Designing a minibinder against an Amycolatopsis Asp23/Gls24 protein

The target was an Asp23/Gls24 family envelope stress response protein from Amycolatopsis, and the sequence used may represent a single domain of it. The binding site consisted of its N-terminal strand and the neighbouring helices, where small and aliphatic side chains lay among several arginines.

Target sequence: MTTVAPRAVRRIAARAAREVGGVDGAVTAEATVDGEVTTLDIRLPVTYPAPIAATAERVRVHLRERAADLTGLRVERVDITIAGGAR

Starting minibinder, 74 residues long: MLRVLLRIFREGDRLVAVLTDAETGDVFVTSTDPDLSRAGVMRLVARMSRFADLTLVKADKDGYEFEGIAPQLQ

Here is the predicted structure of the unmutated complex.
């Protein structure tokens, strides 16, 4: 039986999100872990001129693959909030 | 790069592996294996190698210690 701590999942997810082009700056990640499943909440800093929606979708796809590969957990949901929303 | 420490030791009737931050002691991953033999140790190392490049630094009657680097946990 293997248990991955939420702090490890958060660090892996934040770093993986920064691998995507258009993501510039600090990514904030929160994770819940329940058995072999994790849900991710990401605050994503997207830098002009990168298209926000397309960049967010690339992050979502990347995290489902990369975070699952690195943690061994199934990524059930990735919720993305664009950083600096209210400004 | 983030430095980590892996300890593998017997606890009761099973092996326990614990991967921690080398500086803070924060636990990142734990795993157990019911096989107390070398095969159980090797399985635990294989599981932990997903998270870090590990090098054995100590093996004795109390267990095994590995040190490593885990850039994905920074």
């Amino acid at each position: 039986m293997t248990t991955v701590a939420p702090r490890a999942v958060r660090r892996i997810a934040a770093r993986a999100a920064r691998e995507v082009g258009g993501v510039d700056g600090a990514v904030t990640a929160e994770a819940t872990v329940d058995g072999e499943v994790t849900t991710l909440d990401i605050r994503l800093p997207v830098t002009y001129p990168a298209p926000i929606a397309a960049t967010a979708e690339r992050v979502r796809v990347h995290l489902r693959e990369r975070a699952a590969d690195l943690t061994g957990l199934r990524v059930e949901r990735v919720d993305i909030t664009i950083a600096g929303g209210a400004r | 790069m983030l430095r980590v420490l892996l300890r593998i030791f017997r606890e009761g009737d099973r092996l326990v592996a614990v991967l921690t931050d080398a500086e803070t002691g924060d636990v990142f991953v734990t795993s157990t294996d019911p096989d107390l033999s070398r095969a159980g140790v090797m399985r635990l190392v294989a599981r932990m190698s997903r998270f870090a490049d590990l090098t054995l630094v100590k093996a004795d009657k109390d267990g095994y210690e590995f040190e490593g680097i885990a850039p994905q946990l920074q």

All structures and effects described here came from a predictive model rather than from measurement, and real binding may differ.

In the starting complex, the binder's third strand paired with the target's N-terminal strand. Binder Phe28, Thr30 and Thr32 formed backbone hydrogen bonds with target Ala5, Thr3 and Met1, respectively. From the binder's first helix, Arg50 reached target Asp69 and Leu70, while Phe51 lay against target Val4 and Thr71. The binder's C-terminal loop ran along the target helix bearing Ala8, Arg11, Ile12 and Arg15. Each variant was made from, and compared with, the best design up to that point, called the incumbent.

Leu73Met, in the binder's C-terminal loop, was predicted to destabilize the complex severely. Leucine had rested on target Ala8 and Ile12, with its backbone hydrogen-bonded to target Arg11. With methionine the model could not place the binder reliably, so there were no new contacts to compare. Both residues are hydrophobic, which suggested that the slender, flexible methionine lacked the shape this patch needed. Leucine was retained.

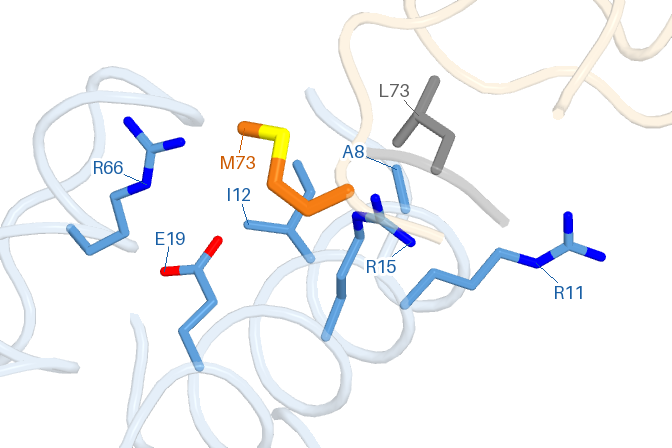
Leu73Met laid onto the incumbent's pose, with the old side chain in gray, the new one in orange and target residues, including Ala8, Arg11 and Ile12, in blue. These views use one predicted model apiece and draw its polar contacts as dashes; only those that persist from model to model count as bonds in the text.

Asp60Ser, in the binder's fourth strand, was predicted to be neutral. Neither aspartate nor serine made a consistent contact with the target, as expected of a position away from the interface. A hydrogen bond from the backbone of binder Pro71 to target Arg15 disappeared without evident cost. The starting design remained the incumbent.

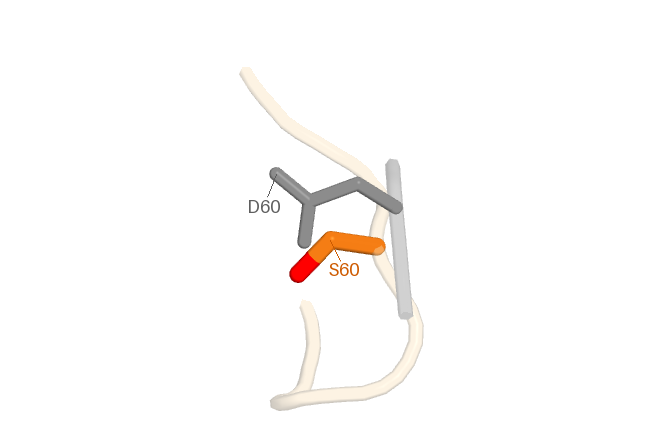
Asp60Ser on the binder, with no target residue near enough to be drawn.

With Gln72Asn, in the C-terminal loop, predicted affinity increased. Glutamine had touched target Leu70, and asparagine kept that contact while also lying against target Arg15. The mutation preserved the amide but removed a methylene group, and the shorter side chain may have fitted more neatly between those target residues. This variant became the incumbent.

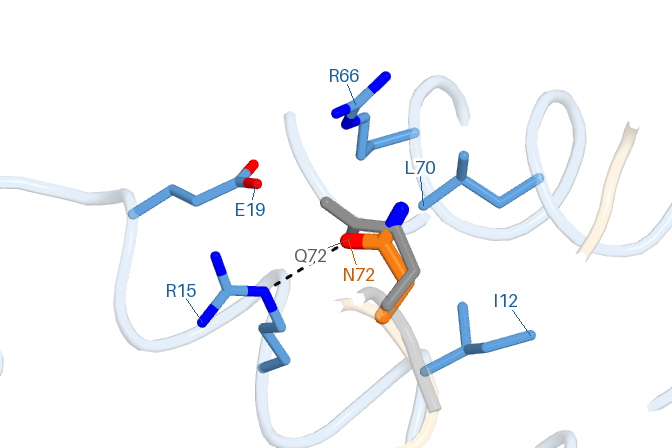
Gln72Asn among target Ile12, Arg15, Glu19, Arg66 and Leu70.

Val29Phe made the design much less likely to bind, by the model. Valine, in the binder's pairing strand, had sat against target Val4, whereas the phenylalanine variant had no well-defined binding arrangement. Paired strands hold their side chains close together, so there may have been too little room for an aromatic ring. The loss of valine's beta branching, which favors an extended backbone, could also have contributed. The mutation was discarded.

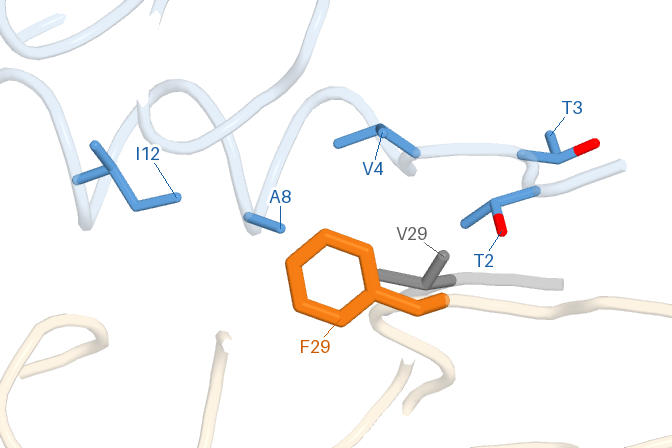
Val29Phe near target Thr2, Thr3, Val4, Ala8 and Ile12.

Phe51His, in the binder's first helix, gave a far lower predicted affinity. The phenyl ring had spanned target Val4 and Thr71, touching both the strand and a helix of the site. With histidine, the binder's position became uncertain. Imidazole is aromatic but smaller and more polar, so a flat ring alone was apparently insufficient on this largely nonpolar surface. Phe51 stayed.

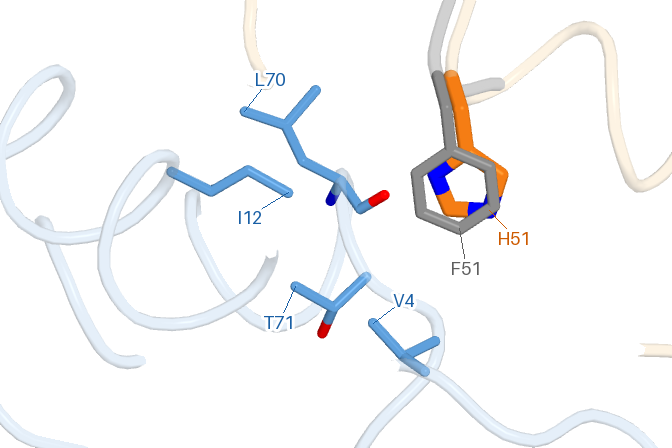
Phe51His with target Val4, Ile12, Leu70 and Thr71.

Phe28Leu, in the pairing strand, was predicted to be deleterious. Leucine preserved the backbone hydrogen bond with target Ala5 and the contacts with target Arg7 and Ala8, but it no longer reached Arg11. Elsewhere, binder Arg50 and Phe51 lost their packing against target Leu70 and Thr71, respectively, and binder Leu73 lost its backbone bond to Arg11. Binder Leu2 gained a contact with that arginine and binder Asp21 formed a salt bridge to it, yet these did not appear to compensate. A broad ring probably offered the long arginine side chains a better resting surface than leucine could. The incumbent was unchanged.

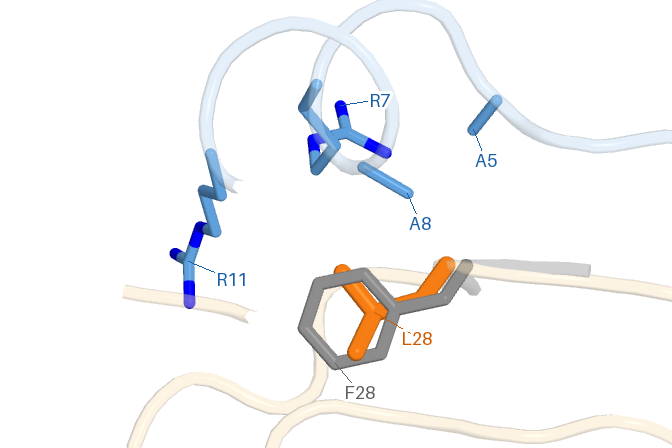
Phe28Leu beside target Ala5, Arg7, Ala8 and Arg11.

For Val29Asn, predicted affinity decreased sharply. Valine's contact with target Val4 gave way to a complex that could not be modelled with confidence. Asparagine is close to valine in size, so crowding alone was unlikely to explain the results of both mutations here. Taken together, they suggested a need for a compact, nonpolar residue suited to a strand, and valine was kept.

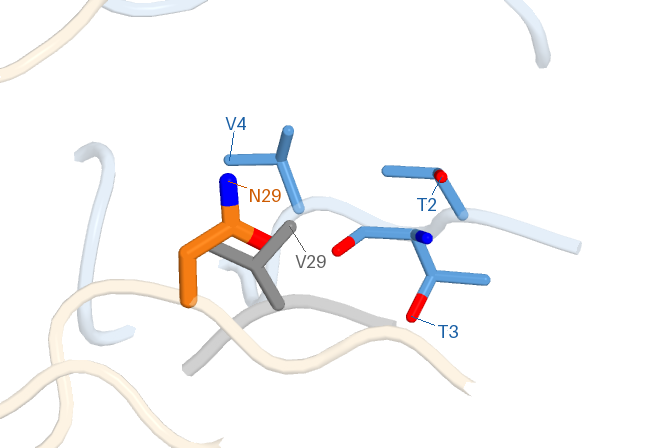
Val29Asn alongside target Thr2, Thr3 and Val4.

Asp26Asn, in the loop leading into the pairing strand, was predicted to destabilize the complex. In the incumbent, the aspartate both lay against target Arg7 and formed a salt bridge with it. Asparagine maintained the contact but lost the salt bridge. Because the two side chains have nearly the same shape, the missing negative charge was the likeliest cause. The variant was set aside.

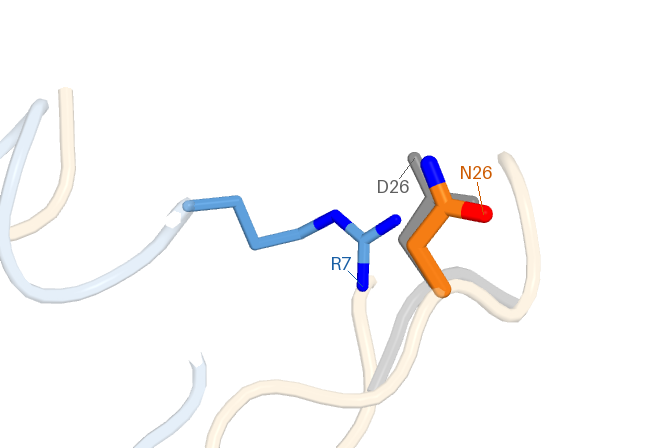
Asp26Asn next to target Arg7.

Leu73Phe produced a large increase in predicted affinity. Like leucine, phenylalanine covered target Ala8 and Ile12, and it also lay against Arg11. Position 73 gave up its backbone hydrogen bond to that arginine, but neighbouring binder Gln74 now touched Arg11 and hydrogen-bonded to it through its own backbone. The rigid ring seemed to fill the patch more fully and to settle the end of the chain against the helix. Set beside the methionine result, this pointed to shape mattering as well as hydrophobicity. The new incumbent carried Gln72Asn/Leu73Phe.

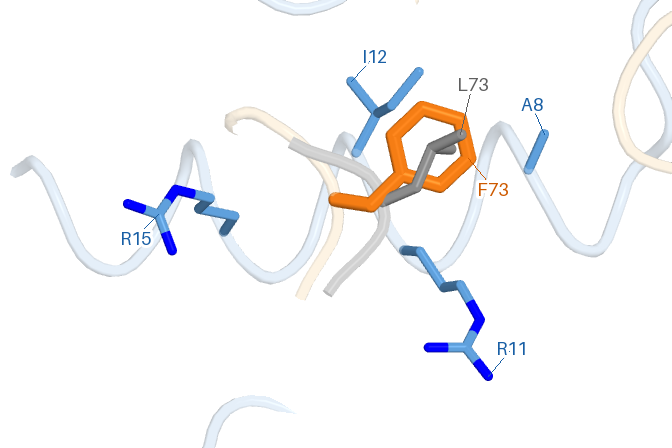
Leu73Phe with target Ala8, Arg11, Ile12 and Arg15.

Leu2Trp, in the loop at the binder's N terminus, was predicted to be strongly deleterious. Leucine had only grazed target Arg11, yet with tryptophan no dependable complex emerged. So marginal a contact did not explain the size of the effect, although the bulky indole might have crowded nearby interface residues. The mutation was not carried forward.

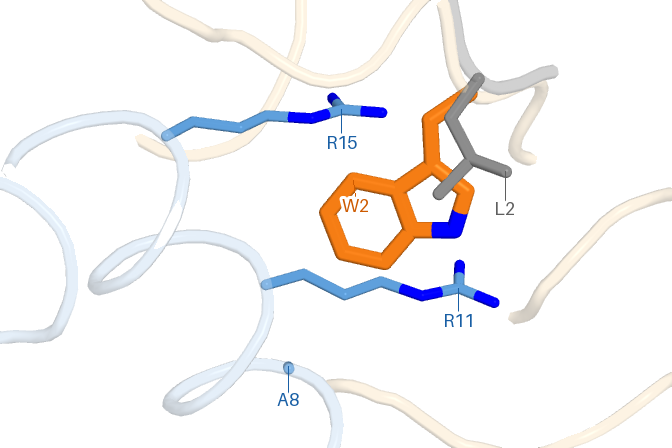
Leu2Trp near target Ala8, Arg11 and Arg15.

The Phe51Lys variant was far less likely to bind, by the model. Where phenylalanine had bridged target Val4 and Thr71, lysine left the binder without a clear placement. Lysine has a long aliphatic stem, but it offers no flat face and ends in a charge that is costly to remove from water. As with histidine, polarity seemed poorly tolerated here, and the incumbent stood.

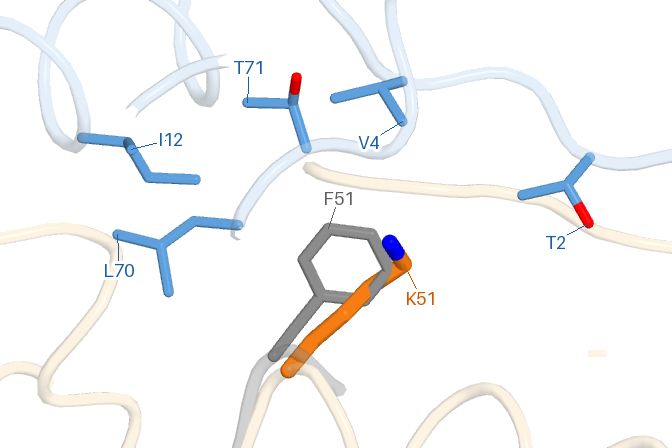
Phe51Lys laid onto the incumbent's pose, with target Thr2, Val4, Ile12, Leu70 and Thr71.

Arg47Ile, in the first helix, left predicted affinity essentially unchanged. Arginine had brushed target Met1 and Thr2, and isoleucine made only a glancing contact with Thr2. Binder Leu2 gained packing against target Arg11, while binder Phe51 lost its contact with target Thr71. Tolerance of such a change in charge and shape suggested a peripheral position. With no clear gain, arginine was retained.

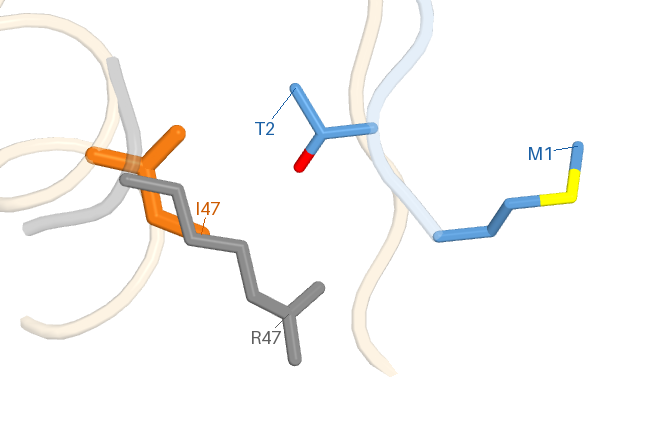
Arg47Ile beside target Met1 and Thr2.

Ser31Ala, in the pairing strand, was predicted to be neutral. Serine had hydrogen-bonded to the backbone of target Met1 and to Thr2, against which it also rested. Alanine kept only the packing. Hydrogen bonds near an interface edge often replace similar bonds to water, which may be why the hydroxyl appeared dispensable. The incumbent kept its serine.

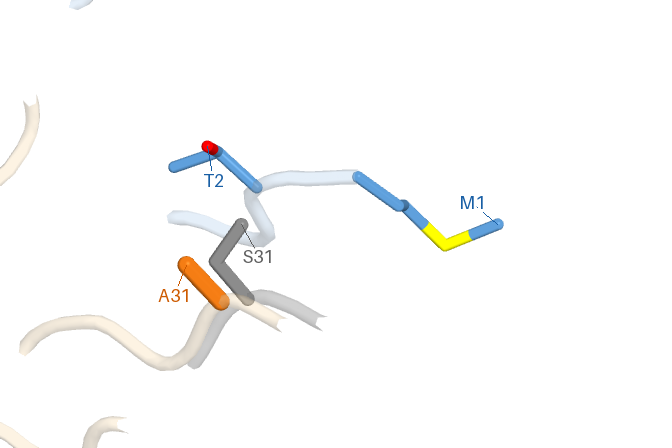
Ser31Ala alongside target Met1 and Thr2.

Phe51Glu was predicted to destabilize the complex greatly. The ring that had covered target Val4 and Thr71 was gone, and the model found no convincing way to seat the binder. Histidine, lysine and glutamate had all fared alike, so the common cause was probably the loss of a large hydrophobic side chain, whatever the charge of its replacement. Phenylalanine again stayed.

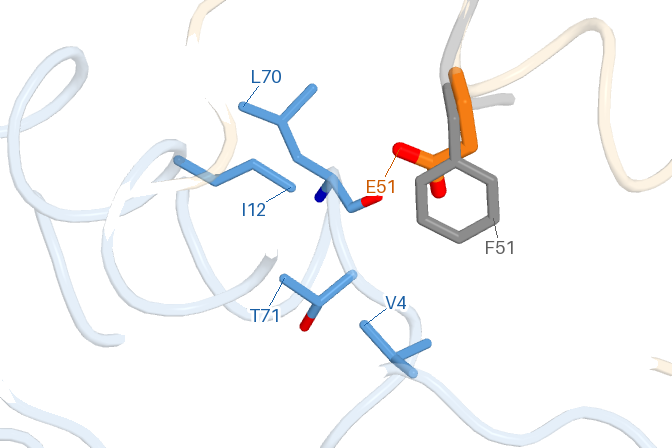
Phe51Glu laid onto the incumbent's pose, with target Val4, Ile12, Leu70 and Thr71.

With Pro71Glu, in the C-terminal loop, predicted affinity was much lower. Proline's backbone had accepted a hydrogen bond from target Arg15, and glutamate formed a salt bridge with that residue instead. However, binder Phe51 exchanged its contact with target Val4 for one with Ile12, and binder Gln74 lost its packing and part of its hydrogen bonding to target Arg11. Proline restricts the backbone and may have held the loop in a shape worth more than the new charge pair. The variant was dropped.

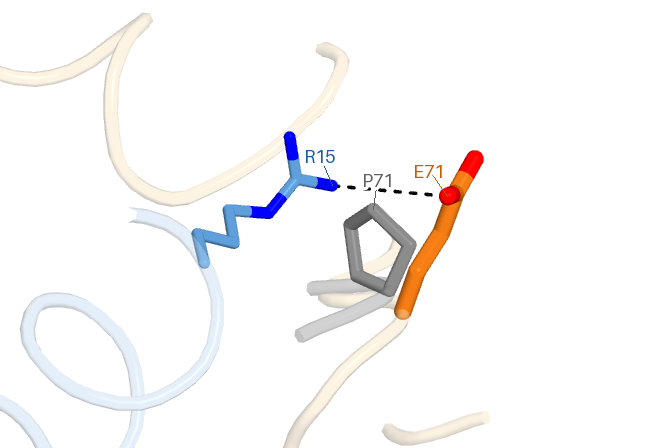
Pro71Glu and target Arg15, with the earlier binder laid onto the variant's pose.

Asp26Glu caused a steep decrease in predicted affinity. In this incumbent the aspartate lay against target Arg7 without the salt bridge seen earlier, and the glutamate variant gave no trustworthy arrangement. Glutamate preserved the charge but added a methylene group, whereas asparagine had preserved the size but removed the charge. Both properties therefore seemed to matter, perhaps partly for the shape of the binder's own loop, though the contacts did not explain so large a loss. Aspartate was retained.

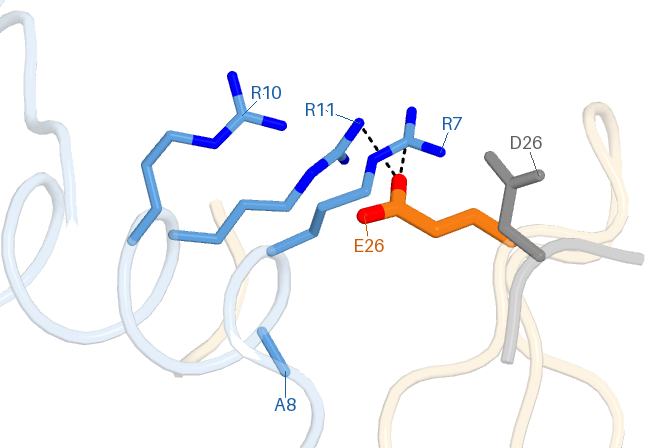
Asp26Glu near target Arg7, Ala8, Arg10 and Arg11.

The best design overall was Gln72Asn/Leu73Phe, which had a confidently modelled interface and a far higher predicted affinity than the starting design. In its complex, binder Asn72 hydrogen-bonded to target Arg66 and touched Leu70, while binder Gln74 lay along target Arg11, Ala14 and Arg15.

Final sequence: MLRVLLRIFREGDRLVAVLTDAETGDVFVTSTDPDLSRAGVMRLVARMSRFADLTLVKADKDGYEFEGIAPNFQ

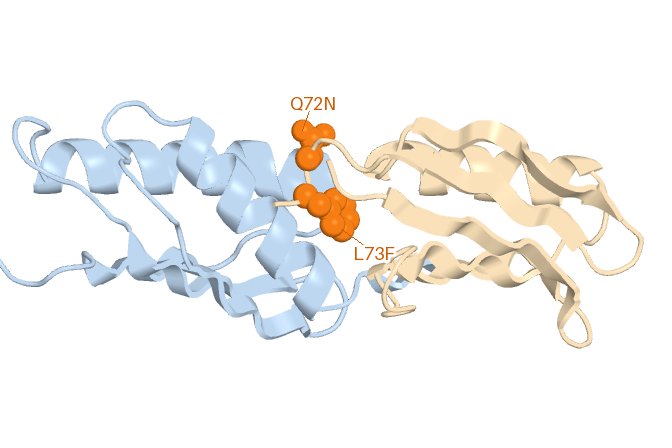
The whole final complex, with the target in pale blue, the binder in pale orange and the side chains changed by Gln72Asn/Leu73Phe as orange spheres.

Against this target, the predictions favored a binder that paired a strand with the target's N terminus and covered the adjacent surface with well-fitted hydrophobic side chains. On the binder, that meant phenylalanine at 28 against target Arg7, Ala8 and Arg11, a compact valine at 29 against target Val4, phenylalanine at 51 across target Val4 and Thr71, and phenylalanine at 73 over target Ala8, Arg11 and Ile12. Around this core they favored a short acidic side chain at binder position 26, proline at 71 and a short amide at 72, while positions 31, 47 and 60 each tolerated the one replacement tried. They disfavored polar or charged residues at 51, a bulky or polar residue at 29, loss of the ring at 28, flexible methionine at 73, tryptophan at 2, a longer or uncharged residue at 26, and trading the proline at 71 for a salt bridge.